Engineer: How does a binder grip a site that mixes greasy side chains, exposed backbone and charges of both signs? The target is a C2H2-type domain-containing protein from Sulfolobaceae.

Target sequence: MTNESIKYIAIKMLADKAYVVDAIYSYLVEGERPSVLAYKYGITKHTIRGNIMRFVEKAGGEGRARKLIALVKQSNAKVSPIVYKSDGMYTCLLCNEKLDEGKLEKHITTKHKAELQRAINYIMSKVEGKKKQEEANKKEVVVNA

Starting minibinder: NEKRRQARIFGEILLDYIAEGYPAEEIARLFAVMRKRYPHYADPGLIREIERKLEAAAREEAQ

Predicted structure:
């Protein structure tokens, strides 16, 4: 469950779709409306809602999704894209394959499993480190009360 | 030629990633991919700029 939600985030970042991660944070943590996010990122409200719903499903619920996306952003977990857009098509930096946007995630998951695993491990490490920091802060506050 | 153009695009993308604050270790791995795929095709000035900025980024992360 948690691995699937971190994998979702890793795939988005590798596929040059980090804005999806930002949108999910804005919705779940900051309470921003899908209409505002659609305008900001130049995509439809349907697309925004679909991305959020899928992430929430993989996280195992809205509460877990909110906690995870907050940790990802607060830990500054960034993964460099491995694809770039030129002339309406994407090109993979690792293998030079040209791809439509709709094929990016399948390409990453089938052709670049090692890179995906490294991204997952990196995000997991940042999230766990931030989680432990927050747990320690809570214990310190309780003790000092 | 095509390989020279591809090497320049790749290198410019790495400079953008450095400026955006992506992890230096990840960018270094992509830089190694670039160097292996495009031996002798990338402009030496571009290579030196990437090396310099990546070293500075790695140093800042280690503080």
């Amino acid at each position: 469950m948690t691995n699937e939600s971190i994998k979702y985030i890793a795939i988005k970042m590798l596929a040059d779709k980090a804005y999806v991660v930002d949108a999910i944070y804005s919705y779940l943590v900051e309470g921003e409306r899908p209409s505002v996010l659609a305008y900001k990122y130049g995509i439809t409200k349907h697309t925004i809602r679909g991305n959020i719903m899928r992430f929430v499903e993989k996280a195992g619920g809205e509460g877990r999704a909110r906690k995870l996306i907050a940790l990802v952003k607060q830990s500054n977990a960034k993964v460099s894209p491995i694809v770039y857009k030129s002339d309406g098509m994407y090109t993979c930096l690792l293998c030079n394959e040209k791809l439509d946007e709709g094929k990016l995630e399948k390409h990453i998951t089938t052709k670049h499993k090692a890179e995906l695993q490294r991204a997952i491990n990196y995000i997991m490490s940042k999230v766990e480190g931030k989680k432990k920091q927050e747990e320690a802060n809570k214990k310190e506050v309780v003790v000092n009360a | 030629n095509e390989k020279r153009r591809q090497a320049r695009i790749f290198g410019e993308i790495l400079l953008d990633y450095i400026a955006e604050g992506y992890p230096a270790e990840e960018i270094a791995r992509l830089f190694a991919v670039m160097r292996k795929r495009y031996p002798h095709y990338a402009d030496p000035g571009l290579i030196r700029e990437i090396e310099r900025k990546l070293e500075a980024a790695a140093r800042e992360e280690a503080q």

Analyst: Every structure and outcome here comes from prediction, not measurement. Swaps are always in the 63-residue binder, and residues numbered 78 or higher are the target's.

Engineer: How does Y17M/Y38F affect recognition of the target?

Analyst: Y17 rests on target S80 and P81, hydrogen-bonding to the P81 backbone, while Y38 grazes N96. Predicted recognition suffers badly. No reliable pose emerges, perhaps because the ring at 17 is gone.

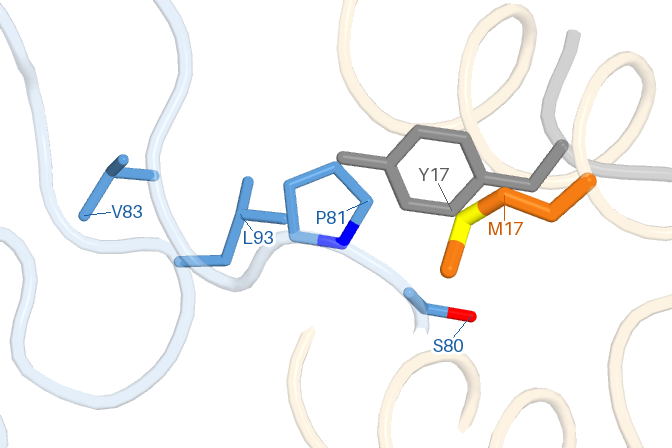
Y17M near target S80, P81 and L93, with the old side chain gray, the new one orange and target residues blue. These views use one predicted model apiece and draw its polar contacts as dashes; the text follows the consensus of the predictions, so the two can differ.

Engineer: True or false: the Y17L/R37M mutant is predicted to bind less tightly than the starting design.

Analyst: Besides Y17, this replaces R37 in helix 2, which hydrogen-bonds to the L93 and L94 backbone. True, it is predicted to bind far less tightly. The mutant has no convincing placement, plausibly because two backbone anchors disappear.

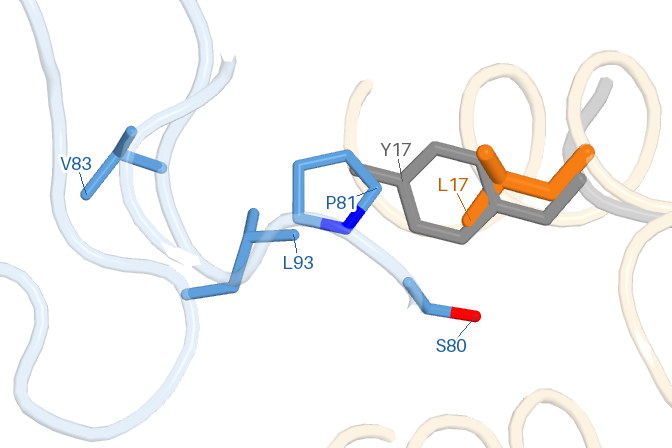
Y17L beside target S80, P81 and L93.

Engineer: Should I expect I9H/E20W to leave binding intact, or change it?

Analyst: In helix 1, I9 lies against Y84, and E20's backbone hydrogen-bonds to K78. Expect a change for the worse. H9 still meets Y84, but W20 only brushes K78, so the lost bond may matter.

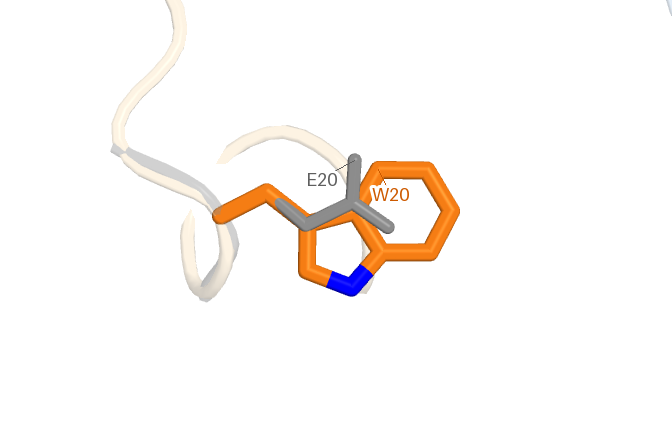
E20W, with no target residue near enough to draw.

Engineer: What does R29E/R37Y do to recognition?

Analyst: R29 leans on target R118 despite their like charges, and R37 holds the backbone at L93 and L94. Modelled recognition falls sharply, with no dependable pose. Any relief of repulsion apparently fails to offset the pair's costs.

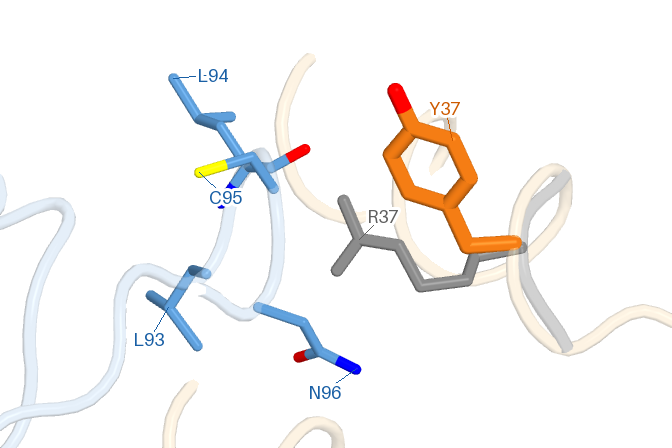
R37Y laid onto the earlier pose, near target L93 through N96.

Engineer: True or false: I13V/R29E weakens predicted binding.

Analyst: The same charge reversal now accompanies trimming I13, which nestles against Y84 and L93. True, predicted binding is much weaker. The pose is uncertain, and thinner hydrophobic contact could contribute.

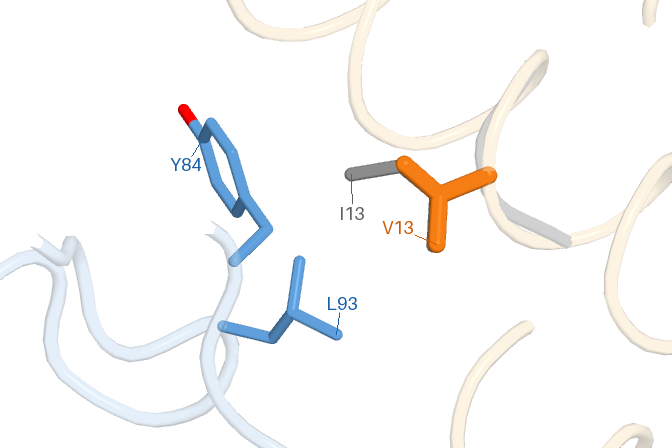
I13V laid onto the earlier pose, beside target Y84 and L93.

Engineer: Is I13W/Y22Q expected to preserve binding or change it?

Analyst: I13 touches Y84 and L93, while loop residue Y22 spans K78 through P81. Computed binding changes greatly for the worse. No clear pose remains; tryptophan may crowd its neighbours, and glutamine lacks tyrosine's broad face.

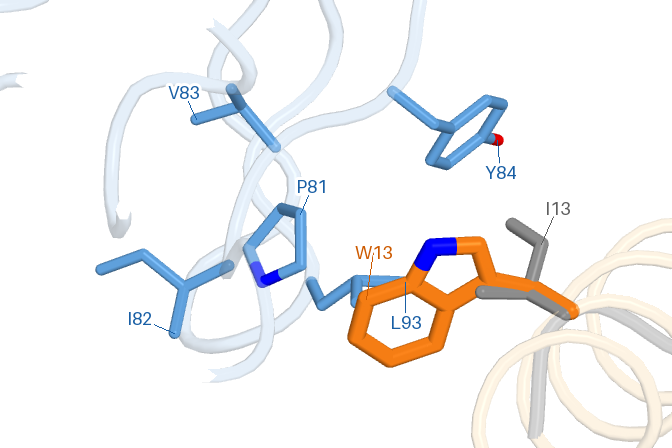
I13W laid onto the earlier pose, among target P81 through Y84 and L93.

Engineer: Can you explain how Q6T/I9V affects recognition?

Analyst: Q6 skims N96, and I9 contacts Y84. Predicted recognition suffers heavily, leaving no trustworthy pose. Threonine may suit the helix poorly, and valine may fall short of Y84.

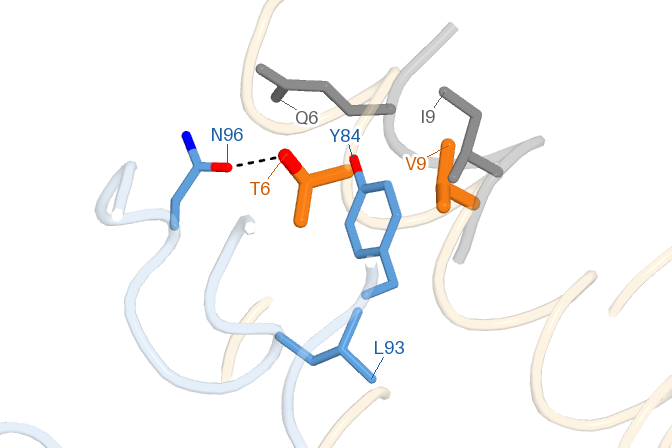
Q6T/I9V near target Y84, L93 and N96.

Engineer: True or false: the Y17H/I27V mutant is expected to bind less tightly.

Analyst: Y17 sits on S80 and P81 with its backbone bond, whereas I27 has no stable target contact. False; it is predicted to bind more tightly, and becomes the best design so far. H17 keeps the P81 contact, V27 grazes S80, and binder P23 leaves Y122. A smaller ring may fit better, but the contacts don't explain the gain.

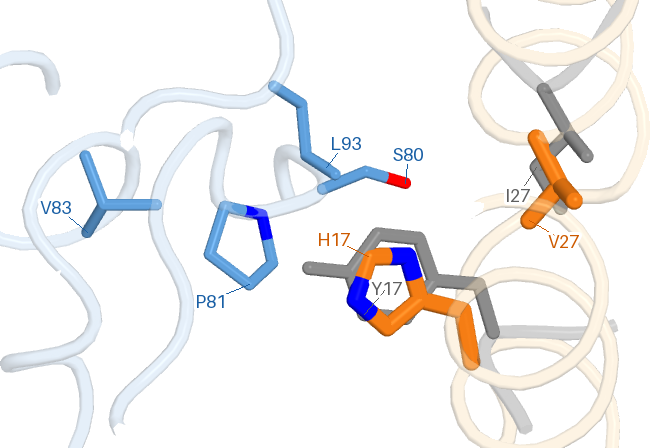
Y17H/I27V near target S80, P81 and L93.

Engineer: With those swaps carried forward, should I expect L30F/R37L to change binding?

Analyst: L30 lightly touches S80 through I82, L93 and L94; R37 now bonds only to L93's backbone. Expect a large change for the worse. The pose is unresolved; phenylalanine may overfill the space, and leucine cannot replace arginine's bond.

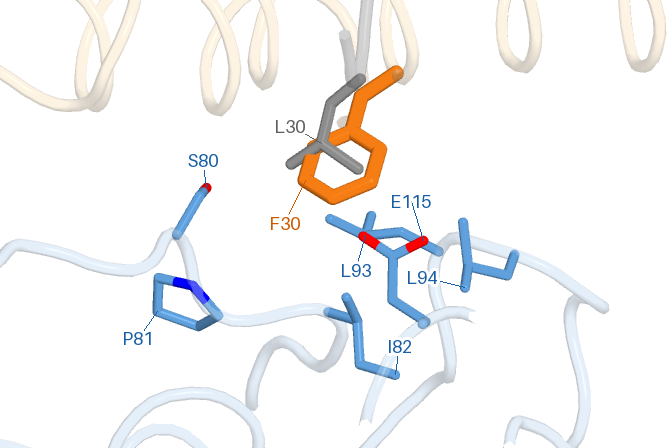
L30F among target S80 through I82, L93 and L94.

Engineer: How does recognition respond to F10W/R37M?

Analyst: F10 presses on L93, whose backbone R37 holds. Modelled recognition drops steeply. W10 retains its contact, but M37 merely brushes L93, L94 and N96, suggesting that the missing hydrogen bond matters.

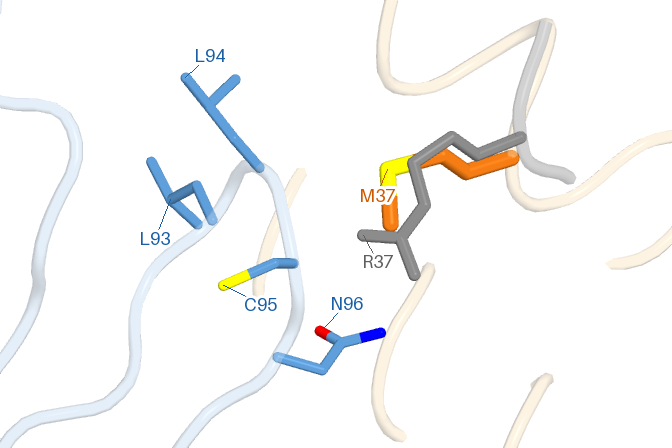
R37M beside target L93 through N96.

Engineer: True or false: the H17L/R37M mutant is predicted to bind less tightly than the best design so far.

Analyst: H17 rests on P81, and R37 bonds to L93. True, by a wide predicted margin. L17 still meets P81 and M37 lies against L94, so greasy contact alone seems a poor substitute for polar groups.

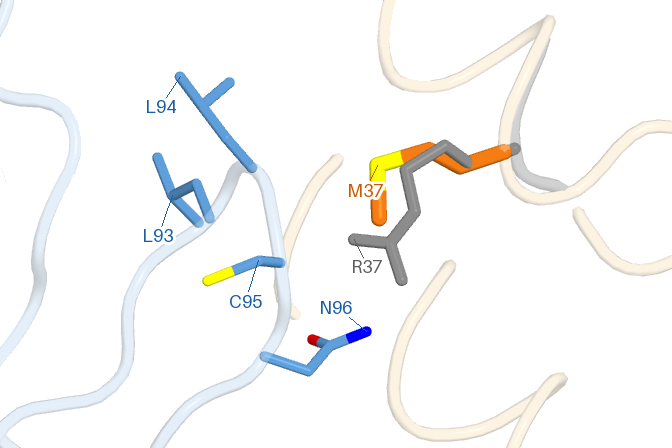
R37M with target L93, L94, C95 and N96.

Engineer: Would Q6N/L30W leave modelled binding intact?

Analyst: Q6 currently hydrogen-bonds to N96, and L30 sits lightly between the P81 and L93 loops. Predicted binding becomes far worse, without a credible pose. Asparagine may be too short, or tryptophan too bulky.

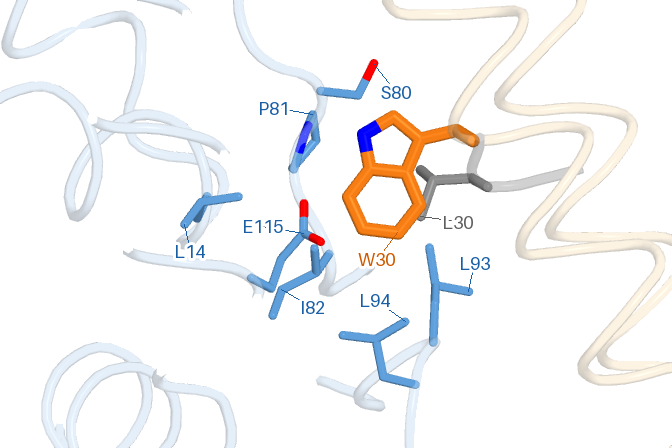
L30W among target S80 through I82, L93 and L94.

Engineer: What is the effect of F10Y/Y22F on recognition?

Analyst: F10 contacts L93, and Y22 covers K78 through P81. Computed recognition suffers. Both rings keep their partners, Y10 adds a bond to L93's backbone, and P23 regains Y122. However, binder E26 loses V79, and Y38 loses a hydrogen bond to N96, which may outweigh those gains.

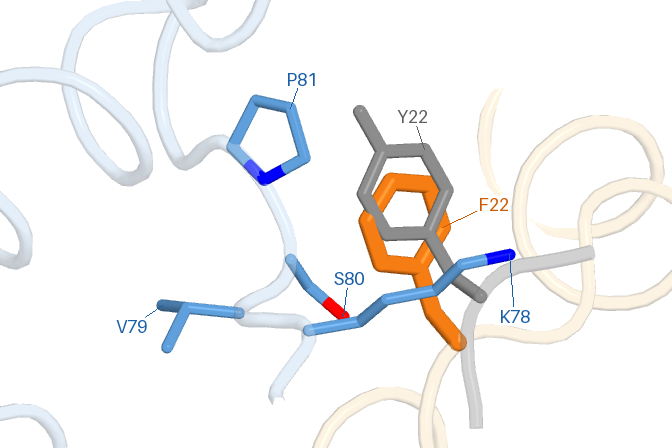
Y22F against target K78 through P81.

Engineer: True or false: E20I/R29E loosens computed binding.

Analyst: E20's backbone bonds to K78, while R29, still beside R118, now forms a salt bridge with E115. True, modelled binding is far looser. No reliable pose appears, possibly because E29 would repel E115.

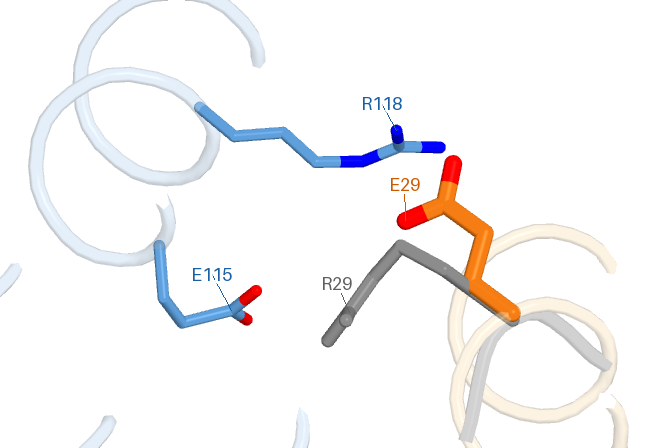
R29E laid onto the earlier pose, near target E115 and R118.

Engineer: Should I expect Y22V/E26Y to alter binding?

Analyst: Y22 lines K78 through P81, and E26 touches V79 and Y122. Yes, expect it to be much worse. Placement is uncertain; valine probably covers less of the loop, and tyrosine may crowd position 26.

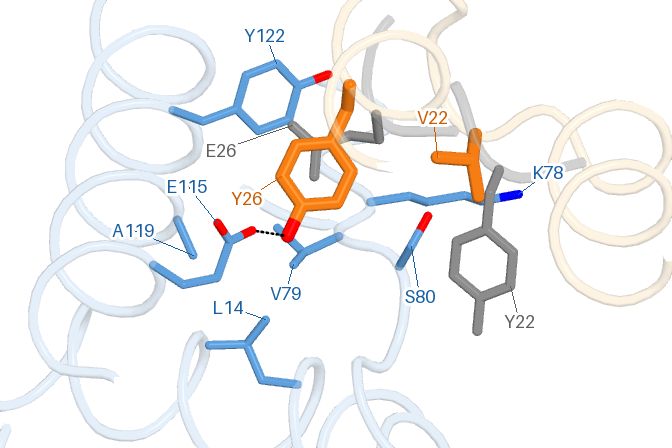
Y22V/E26Y near target K78, V79, S80 and Y122.

Engineer: How does E26Q/E55A affect recognition?

Analyst: E26 lies against V79 and Y122, while E55, in helix 3, has no lasting target contact. Predicted recognition improves greatly, making this the best design so far. Q26 hydrogen-bonds to the K78 and S80 backbone, and A55 stays out of contact. H17 gains a bond to S80, P23 meets Y122 and L30 settles against L93, though Y38 loses its N96 bond. The amide probably helps because it can donate hydrogen bonds, unlike charged glutamate, but E55A may contribute too.

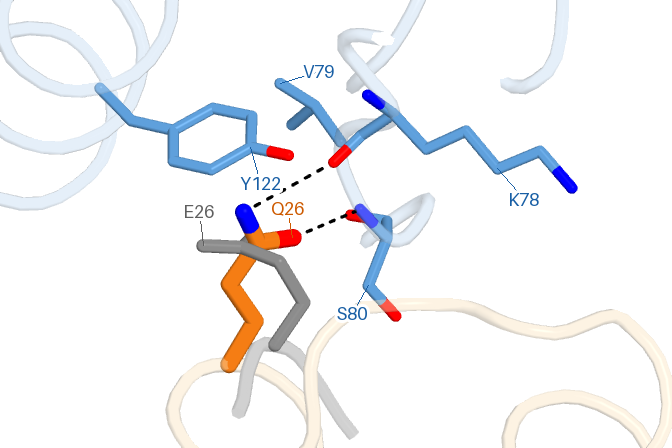
E26Q beside target K78, V79, S80 and Y122.

Engineer: True or false: adding Q6E/Q26E to that design weakens predicted binding.

Analyst: Q6 grazes N96, and Q26 holds both K78 and S80. True, predicted binding is far weaker. E6 still grazes N96, while E26 keeps only the S80 bond. That supports a role for the amide, although the new charge at 6 could also hurt.

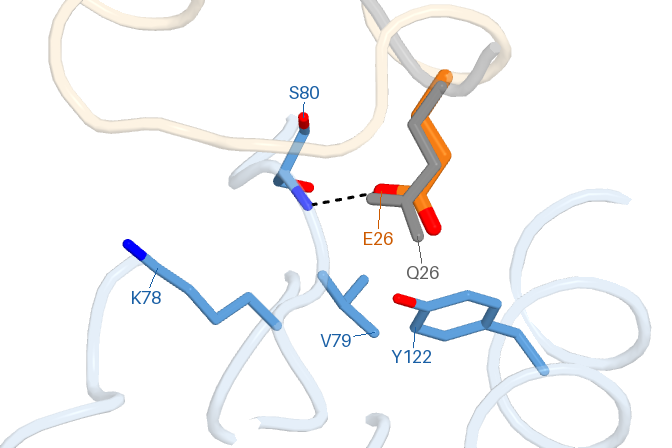
Q26E beside target K78, V79, S80 and Y122.

Engineer: Which design is best overall?

Analyst: The one carrying Y17H/E26Q/I27V/E55A. Its modelled interface is confident, and it is predicted to bind far better than the start.

Final sequence: NEKRRQARIFGEILLDHIAEGYPAEQVARLFAVMRKRYPHYADPGLIREIERKLAAAAREEAQ

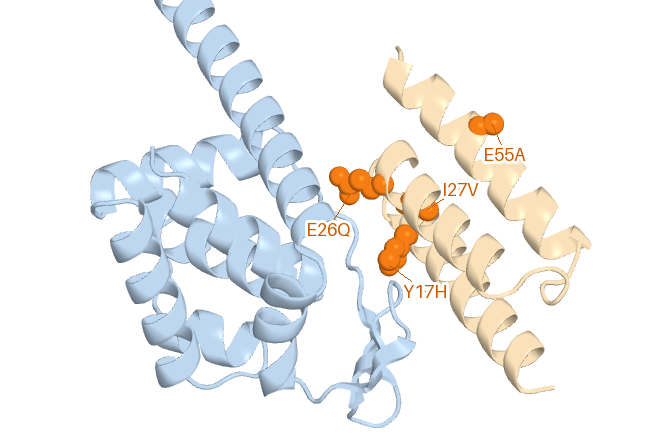
The final complex, with the target pale blue, the binder pale orange and side chains that differ from the start as orange spheres.

Engineer: So what does this target want from a binder?

Analyst: The predictions favor hydrophobic packing flanked by hydrogen bonds to loop backbone. Binder I9, F10 and I13 cover target Y84 and L93, while L30 and V33 cover L93 and L94. The loop from K78 to P81 suits histidine at 17, a backbone bond from E20, tyrosine at 22 and a neutral amide at 26, with P23 reaching K78 and Y122. Arginine at 29 pairs with E115, and arginine at 37 holds the L93 and L94 backbone.

Because the swaps come in pairs, individual blame is tentative. Still, the predictions argue against aliphatic side chains at 17, losing the ring at 22, acids at 26 or 29, aromatic bulk at 30, shortening I9 or I13, and hydrophobic replacements for R37.